Q: How does a binder grip a surface where oily side chains and exposed glycine backbone lie among charged groups? The target is an anti-sigma factor antagonist from Streptomyces, and the binder is an 87-residue minibinder.

Target: MPFPLPAARCIASVHTHGTGVLVRLCGEIDLATAPDVTAYLDTLSHAGSGELLIDLRQVEFMDGSGVRLLNRARARARGDGRLRLICTDPVTLRLLRHPSLHLWFEILDHLPPPTVPPRTAA

Starting binder: PPTPEEKGMRWLRLYELGTRRGRLKKLVAEKKAAGEGDPDDLAEAEKAIAEASKILAAVEAGDPSVTNAEVEAVGDKLKKAILKLQQ

Folding the sequences together gives this model.
Amino acid sequence: MPFPLPAARCIASVHTHGTGVLVRLCGEIDLATAPDVTAYLDTLSHAGSGELLIDLRQVEFMDGSGVRLLNRARARARGDGRLRLICTDPVTLRLLRHPSLHLWFEILDHLPPPTVPPRTAA
Amino acid sequence: PPTPEEKGMRWLRLYELGTRRGRLKKLVAEKKAAGEGDPDDLAEAEKAIAEASKILAAVEAGDPSVTNAEVEAVGDKLKKAILKLQQ
């Protein structure tokens, strides 16, 4: 399935991952870079529904702009779609899990195995 | 009363305001030390820093009248000032 080419310097790659999509982010996600990432993620929501995995392990820095774009992606998930994050950096995890944020993100510490479609029983 | 998500989004707006204020303060200091930066852009940045400082101080003091719209508007001023000085 073709994906739009990412224009944002903070998007390292985009791949099919089982029945979903994996987006790897990198570099610094801040007020200057977040708009391009947001615009790209919006185009993925337009292209279809399904699981979106966002890999943050190569992100060197993320501020509130990053949390806002992740929450936007979570809110745009519908039906069978959902957002999962991959994050191991303690500083970023502290922000994403901050008690005052009152937002819940499903966060994994490694890329999960690709989800395959369930076999249809007869 | 505000939902947990509304409280979290307000917290995030204030966190972002503080982060942008700190980043802009550092950028202004760096530009002045290097003898760089448009004087009008530097003045605008210092004004935005002062506005953000006032909002953050008011919120810390428990002032209930600081609105989300006010926080976001000053946040946008900080963002614009950062981008002008980075060009």

A: It must cover the nonpolar parts while giving nearby charges partners or water. This design approaches mainly through helix 1, helped by helix 3. All structures and outcomes here are computed, not measured. Each mutant is compared with the parent, the best design so far, and only improvements are carried forward.

Q: Is there any binding benefit from Gly8 to Tyr with Arg20 to Met?

A: None. The pair is a large predicted liability. In the parent's helix 1, Gly8 grazes target Ser100, Leu101 and His102, and Arg20 rests on target Leu31. The mutant has no reliable placement. Tyrosine may not fit, though neither mutation is isolated.

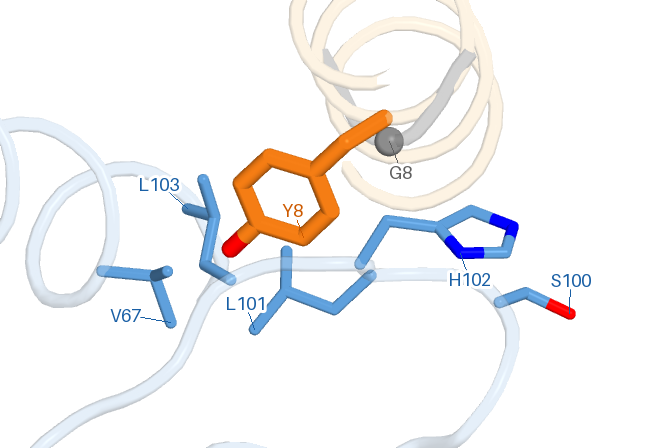
Gly8 to Tyr, overlaid on the parent's pose, with old in gray, new in orange and target residues, including Ser100, Leu101 and His102, in blue. Here and below, any dashes link polar atoms that lie close in one sampled model; the text follows the consensus of the predictions, so the two can differ.

Q: Suppose Trp11 to Gln were introduced. What would happen to binding?

A: It is predicted to weaken sharply. The binder's Trp11 lies against target Leu95, His98, Ser100 and Leu101. Smaller, polar glutamine probably cannot replace that broad ring, and no dependable complex emerges.

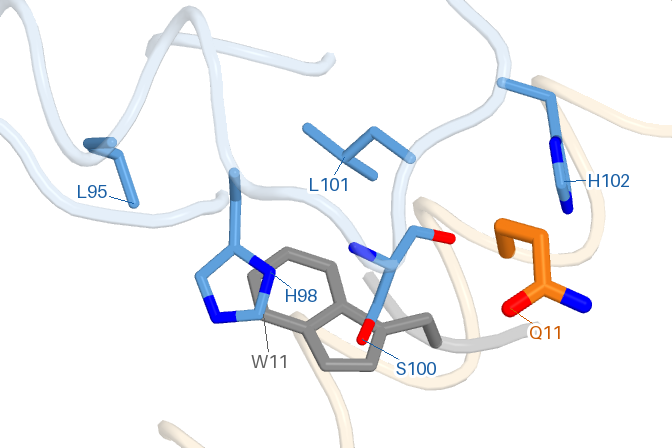
Trp11 to Gln beside target Leu95, His98, Ser100 and Leu101.

Q: What does Glu60 to Asp do to the strength of the complex?

A: Strengthens it, by prediction, so this becomes the parent. Neither side chain at this helix 2 position steadily touches the target. Elsewhere, binder Lys7 gains contact with target His102 and binder Met9 with target Trp104, while binder Leu12 leaves target Leu101. The contacts don't explain how the shorter acid does this.

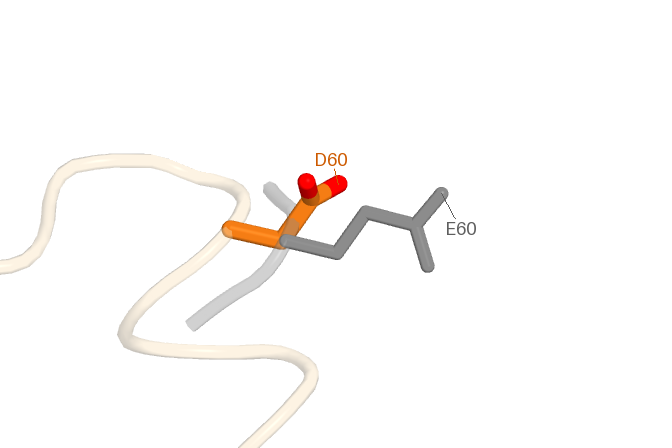
Glu60 to Asp, with no target residue near enough to draw.

Q: Does binding benefit from Met9 to Tyr with Leu12 to Lys?

A: No, predicted binding suffers greatly. The parent's Met9 meets target Trp104, and its Leu12 sits against target Gly64, Val67 and Arg68. The mutant's placement is uncertain. Lysine may bring an unwelcome positive charge beside that arginine, but tyrosine could also contribute.

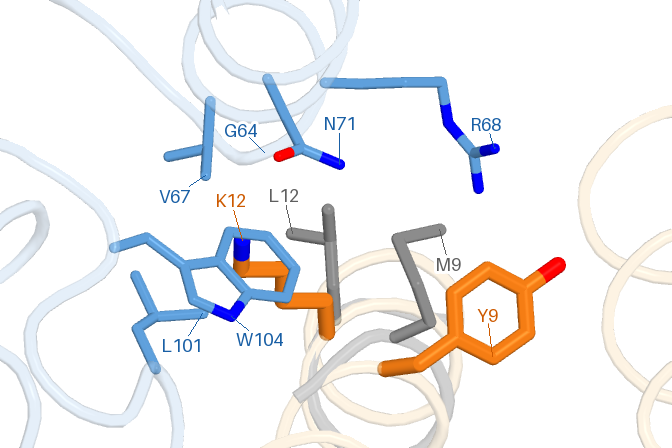
Leu12 to Lys and Met9 to Tyr, overlaid on the parent's pose near target Val67, Arg68 and Trp104.

Q: Suppose the binder carried Trp11 to Phe and Arg20 to Leu?

A: Much weaker binding is expected. The parent's Trp11 covers target His98, Ser100 and Leu101, and its Arg20 touches target Leu31; the replacements cannot be placed reliably. A smaller ring may be insufficient, though the two effects are inseparable.

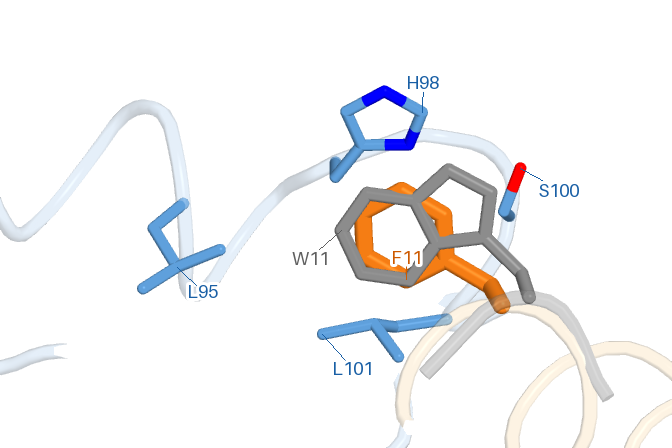
Trp11 to Phe near target Leu95, His98, Ser100 and Leu101.

Q: What does Glu16 to Leu do to the complex?

A: Weakens it in the prediction. Leucine keeps this helix 1 position against target Gly64, but loses a hydrogen bond to the target's Ser65 backbone and a salt bridge with its Arg68. Binder Lys7 also leaves target His102. The carboxylate apparently supplies what packing alone cannot.

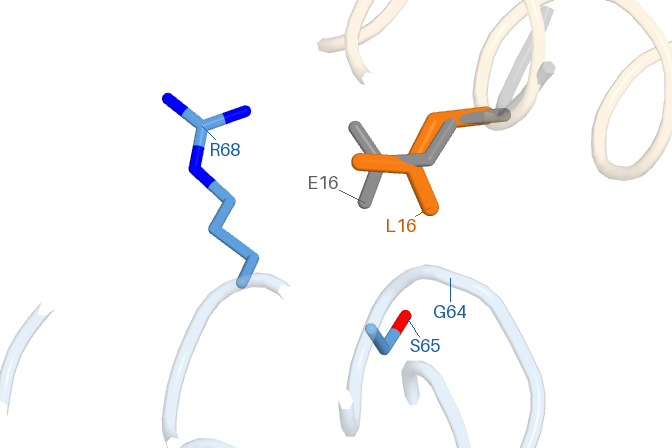
Glu16 to Leu beside target Gly64, Ser65 and Arg68.

Q: Any benefit from Arg13 to Met?

A: None, it's a predicted liability. Methionine removes a like charge near target Arg68 and only brushes that residue. Binder Leu12 regains target Leu101, and binder Glu16 hydrogen-bonds to target Ser65 but nears the negative target Asp63. Meanwhile, the salt bridge from binder Glu72 to target Arg68 disappears, as does packing by binder Lys7 and Met9. Those losses may outweigh the relieved repulsion.

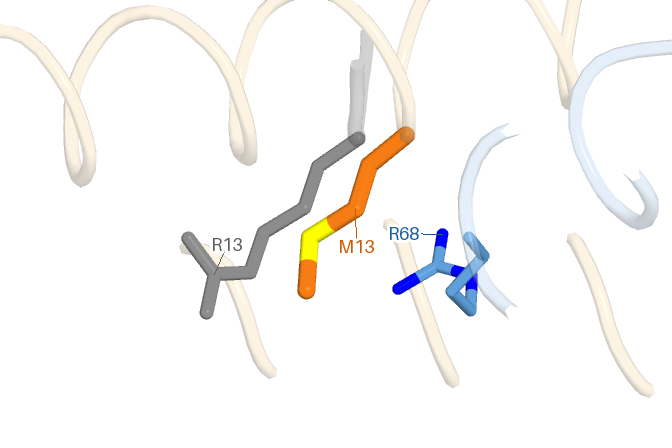
Arg13 to Met beside target Arg68.

Q: What would happen with Glu5 to Asp and Gly8 to Phe?

A: Computed binding falls steeply. The parent's Glu5 pairs with target Arg74 and Arg78, while its Gly8 skims target Leu101 and Trp104, among others. No trustworthy arrangement emerges. Aspartate may fall short of the arginines, phenylalanine may crowd the surface, or both.

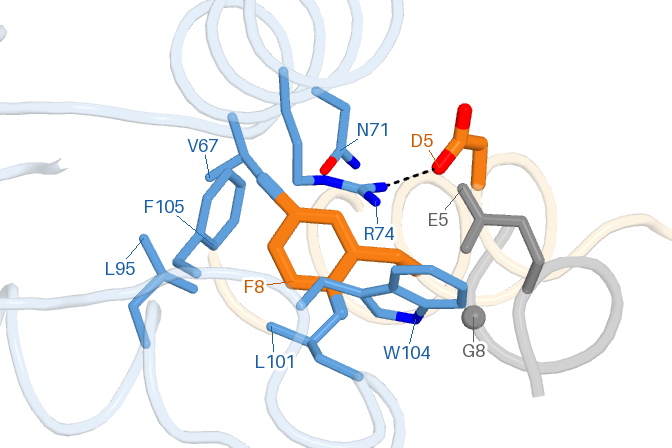
Gly8 to Phe and Glu5 to Asp near target Arg74, Leu101 and Trp104.

Q: How do Lys7 to Ala and Gly22 to Ala affect the complex's strength?

A: They strengthen it in the model, and both join the parent. Binder Lys7 leans on target His102, whereas Ala7 only grazes it and target Ser100. Binder position 22 makes no steady contact either way. Alanine favors helices, especially compared with glycine, so helix 1 may be steadier; the contacts themselves offer no explanation.

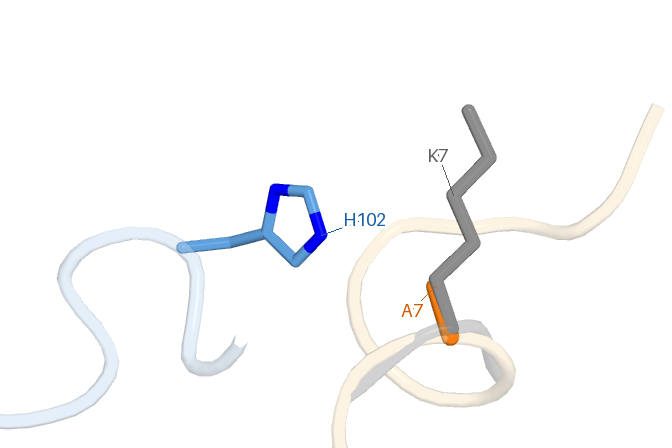
Lys7 to Ala beside target His102.

Q: Is anything gained from Glu5 to Lys with Trp11 to Arg?

A: No, the predicted cost is large. The parent's Glu5 pairs with target Arg74, and its Trp11 covers the patch around target Leu101. The mutant cannot be positioned with confidence. Charge repulsion and the cost of burying arginine are both plausible causes.

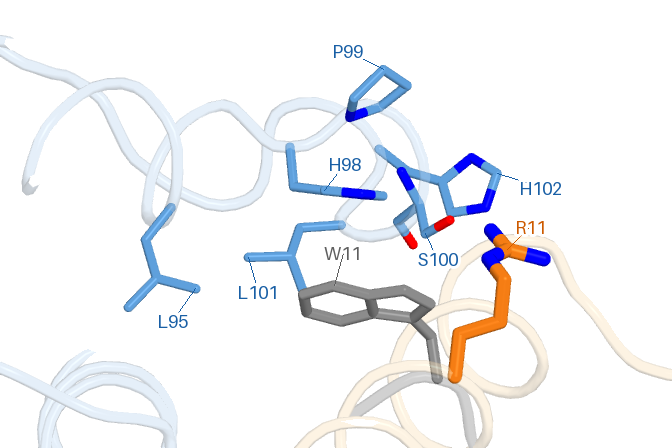
Trp11 to Arg, overlaid on the parent's pose near target His98, Ser100 and Leu101.

Q: Suppose Leu12 to Ser and Glu72 to Gln were introduced?

A: Binding is expected to weaken greatly. Both parent residues engage target Arg68, Leu12 by packing and Glu72 by a salt bridge from helix 3. The mutant's contacts are uncertain, but serine offers less nonpolar surface and glutamine lacks the charge, so either could matter.

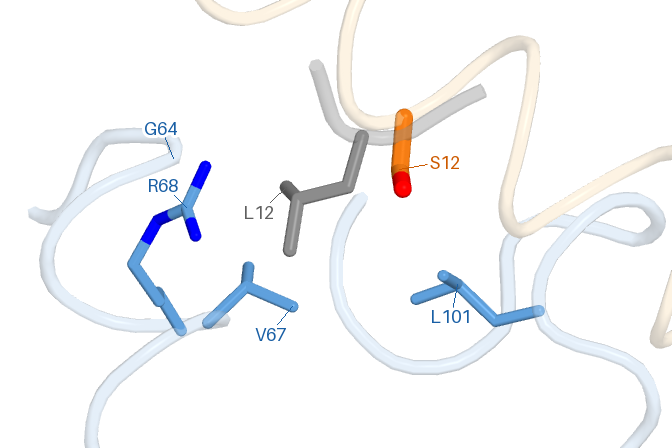
Leu12 to Ser, overlaid on the parent's pose near target Gly64, Val67 and Arg68.

Q: What do Glu5 to Arg and Met9 to Ile do to the complex?

A: Weaken it severely, by prediction. In the parent these positions meet target Arg74 and Trp104, respectively; the mutant finds no convincing fit. Arginine may repel arginine, and branched isoleucine may fit less readily than flexible methionine.

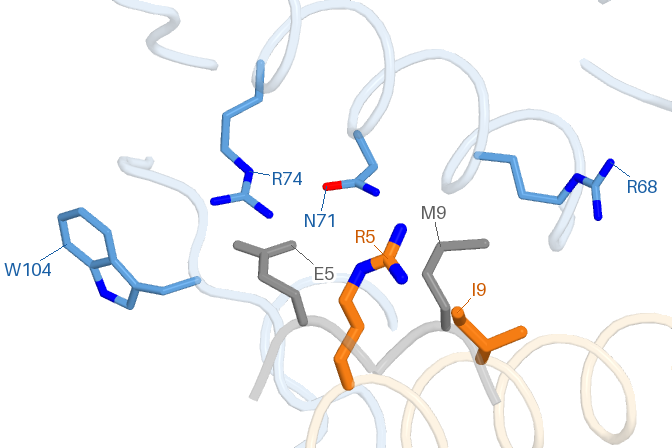
Glu5 to Arg and Met9 to Ile near target Arg74 and Trp104.

Q: Any binding benefit from Arg13 to Glu with Ile82 to Met?

A: None, they are a major predicted liability. Binder Glu13 forms a salt bridge with target Arg68, but binder Glu72 loses its own. On the binder's helix 3, Met82 only skims target Leu31, where isoleucine nestles, and binder Leu83 loses target Leu31 and Ala32. Binder Thr19 gains contact with target Asp63. Exchanging salt bridges while loosening nonpolar packing seems a poor trade, though neither mutation can be singled out.

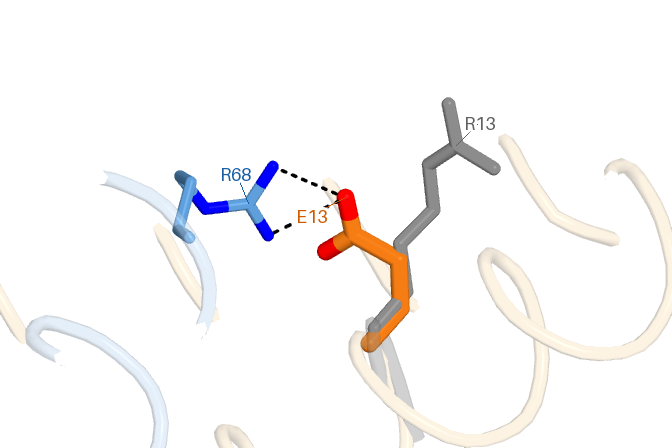
Arg13 to Glu beside target Arg68.

Q: Suppose Gly8 to Thr came with Gln87 to Phe?

A: Modelled binding drops sharply. The parent's Gly8 lies close to target Ser100, Leu101, His102 and Trp104, while its terminal Gln87 has no steady partner. The mutant's position is unresolved. Crowding by threonine is plausible but unproven.

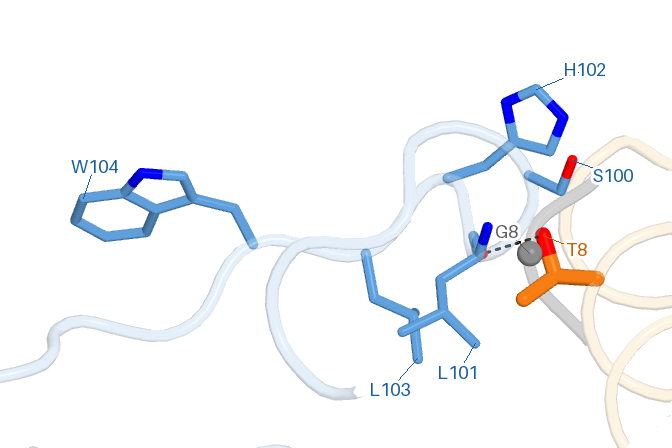
Gly8 to Thr near target Ser100, Leu101, His102 and Trp104.

Q: What do Glu5 to Trp and Tyr15 to Leu do to the complex's strength?

A: Greatly reduce it in the prediction. The parent's Glu5 pairs with target Arg74, and its Tyr15 lies against target Gly64 and Leu95. No reliable complex emerges, perhaps because the charge is gone, or the flat ring that covers glycine backbone.

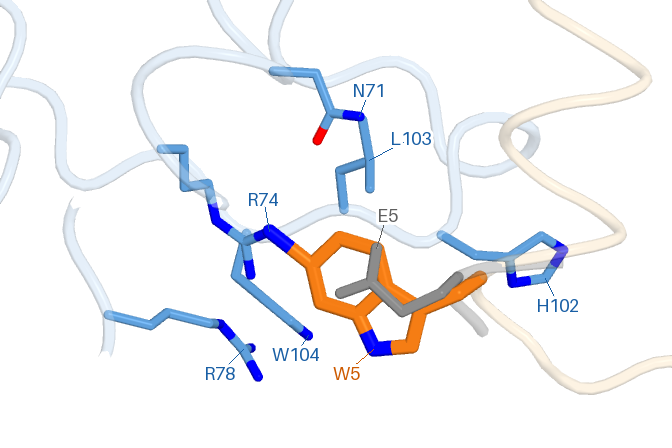
Glu5 to Trp near target Arg74, Arg78 and Trp104.

Q: Is there any benefit from Arg20 to Phe with Gln86 to Leu?

A: Yes, a predicted benefit, and both are kept. Binder Phe20 meets target Leu31, as arginine does in the parent. On helix 3, binder Leu86 brushes target Ala32, where glutamine has no steady contact. Binder Glu16 loses its hydrogen bond to the target's Ser65 backbone. Nonpolar side chains may suit this oily loop patch better, but the credit cannot be divided.

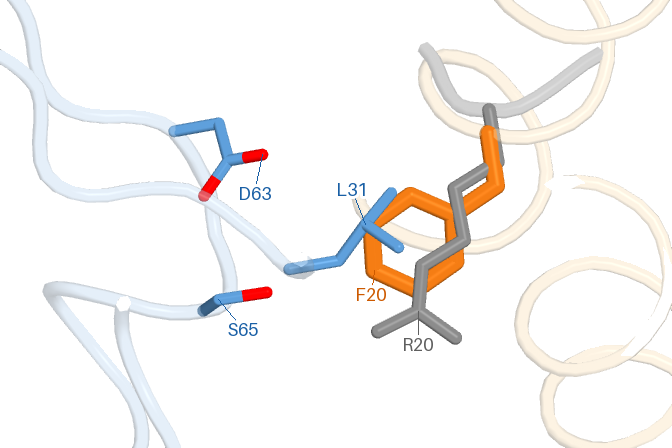
Arg20 to Phe near target Leu31, Asp63 and Ser65.

Q: Which design comes out best overall?

A: The one combining Lys7 to Ala, Arg20 to Phe, Gly22 to Ala, Glu60 to Asp and Gln86 to Leu. It is predicted to bind far better than the start, with a confidently modelled interface.

Final binder: PPTPEEAGMRWLRLYELGTFRARLKKLVAEKKAAGEGDPDDLAEAEKAIAEASKILAAVDAGDPSVTNAEVEAVGDKLKKAILKLLQ

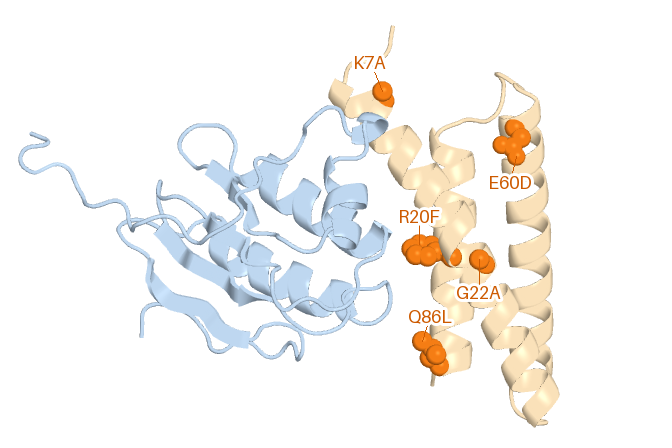
The final complex, with the target pale blue, the binder pale orange and side chains that differ from the start as orange spheres.

Q: So what does this target want from a binder?

A: The predictions favor a helix with a nonpolar center: Trp11 against target Leu95, His98, Ser100 and Leu101, Leu12 and Tyr15 around target Gly64, and Met9 on target Trp104. Of these, only Trp11 is mutated alone. Binder Phe20, Ile82 and Leu83 form another nonpolar cluster around target Leu31.

They also favor complementary charges alongside: binder Glu16 and Glu72 at target Arg68, binder Glu5 at target Arg74 and Arg78, and binder Arg23, never varied, at target Asp30.

They disfavor replacing binder Trp11 or Glu16 and, on the evidence of paired mutations, enlarging Gly8, making Leu12 polar or changing Glu5. Even binder Arg13, despite its apparent repulsion, seems worth keeping, since both mutants that replace it lose the Glu72 salt bridge and are predicted to bind less well.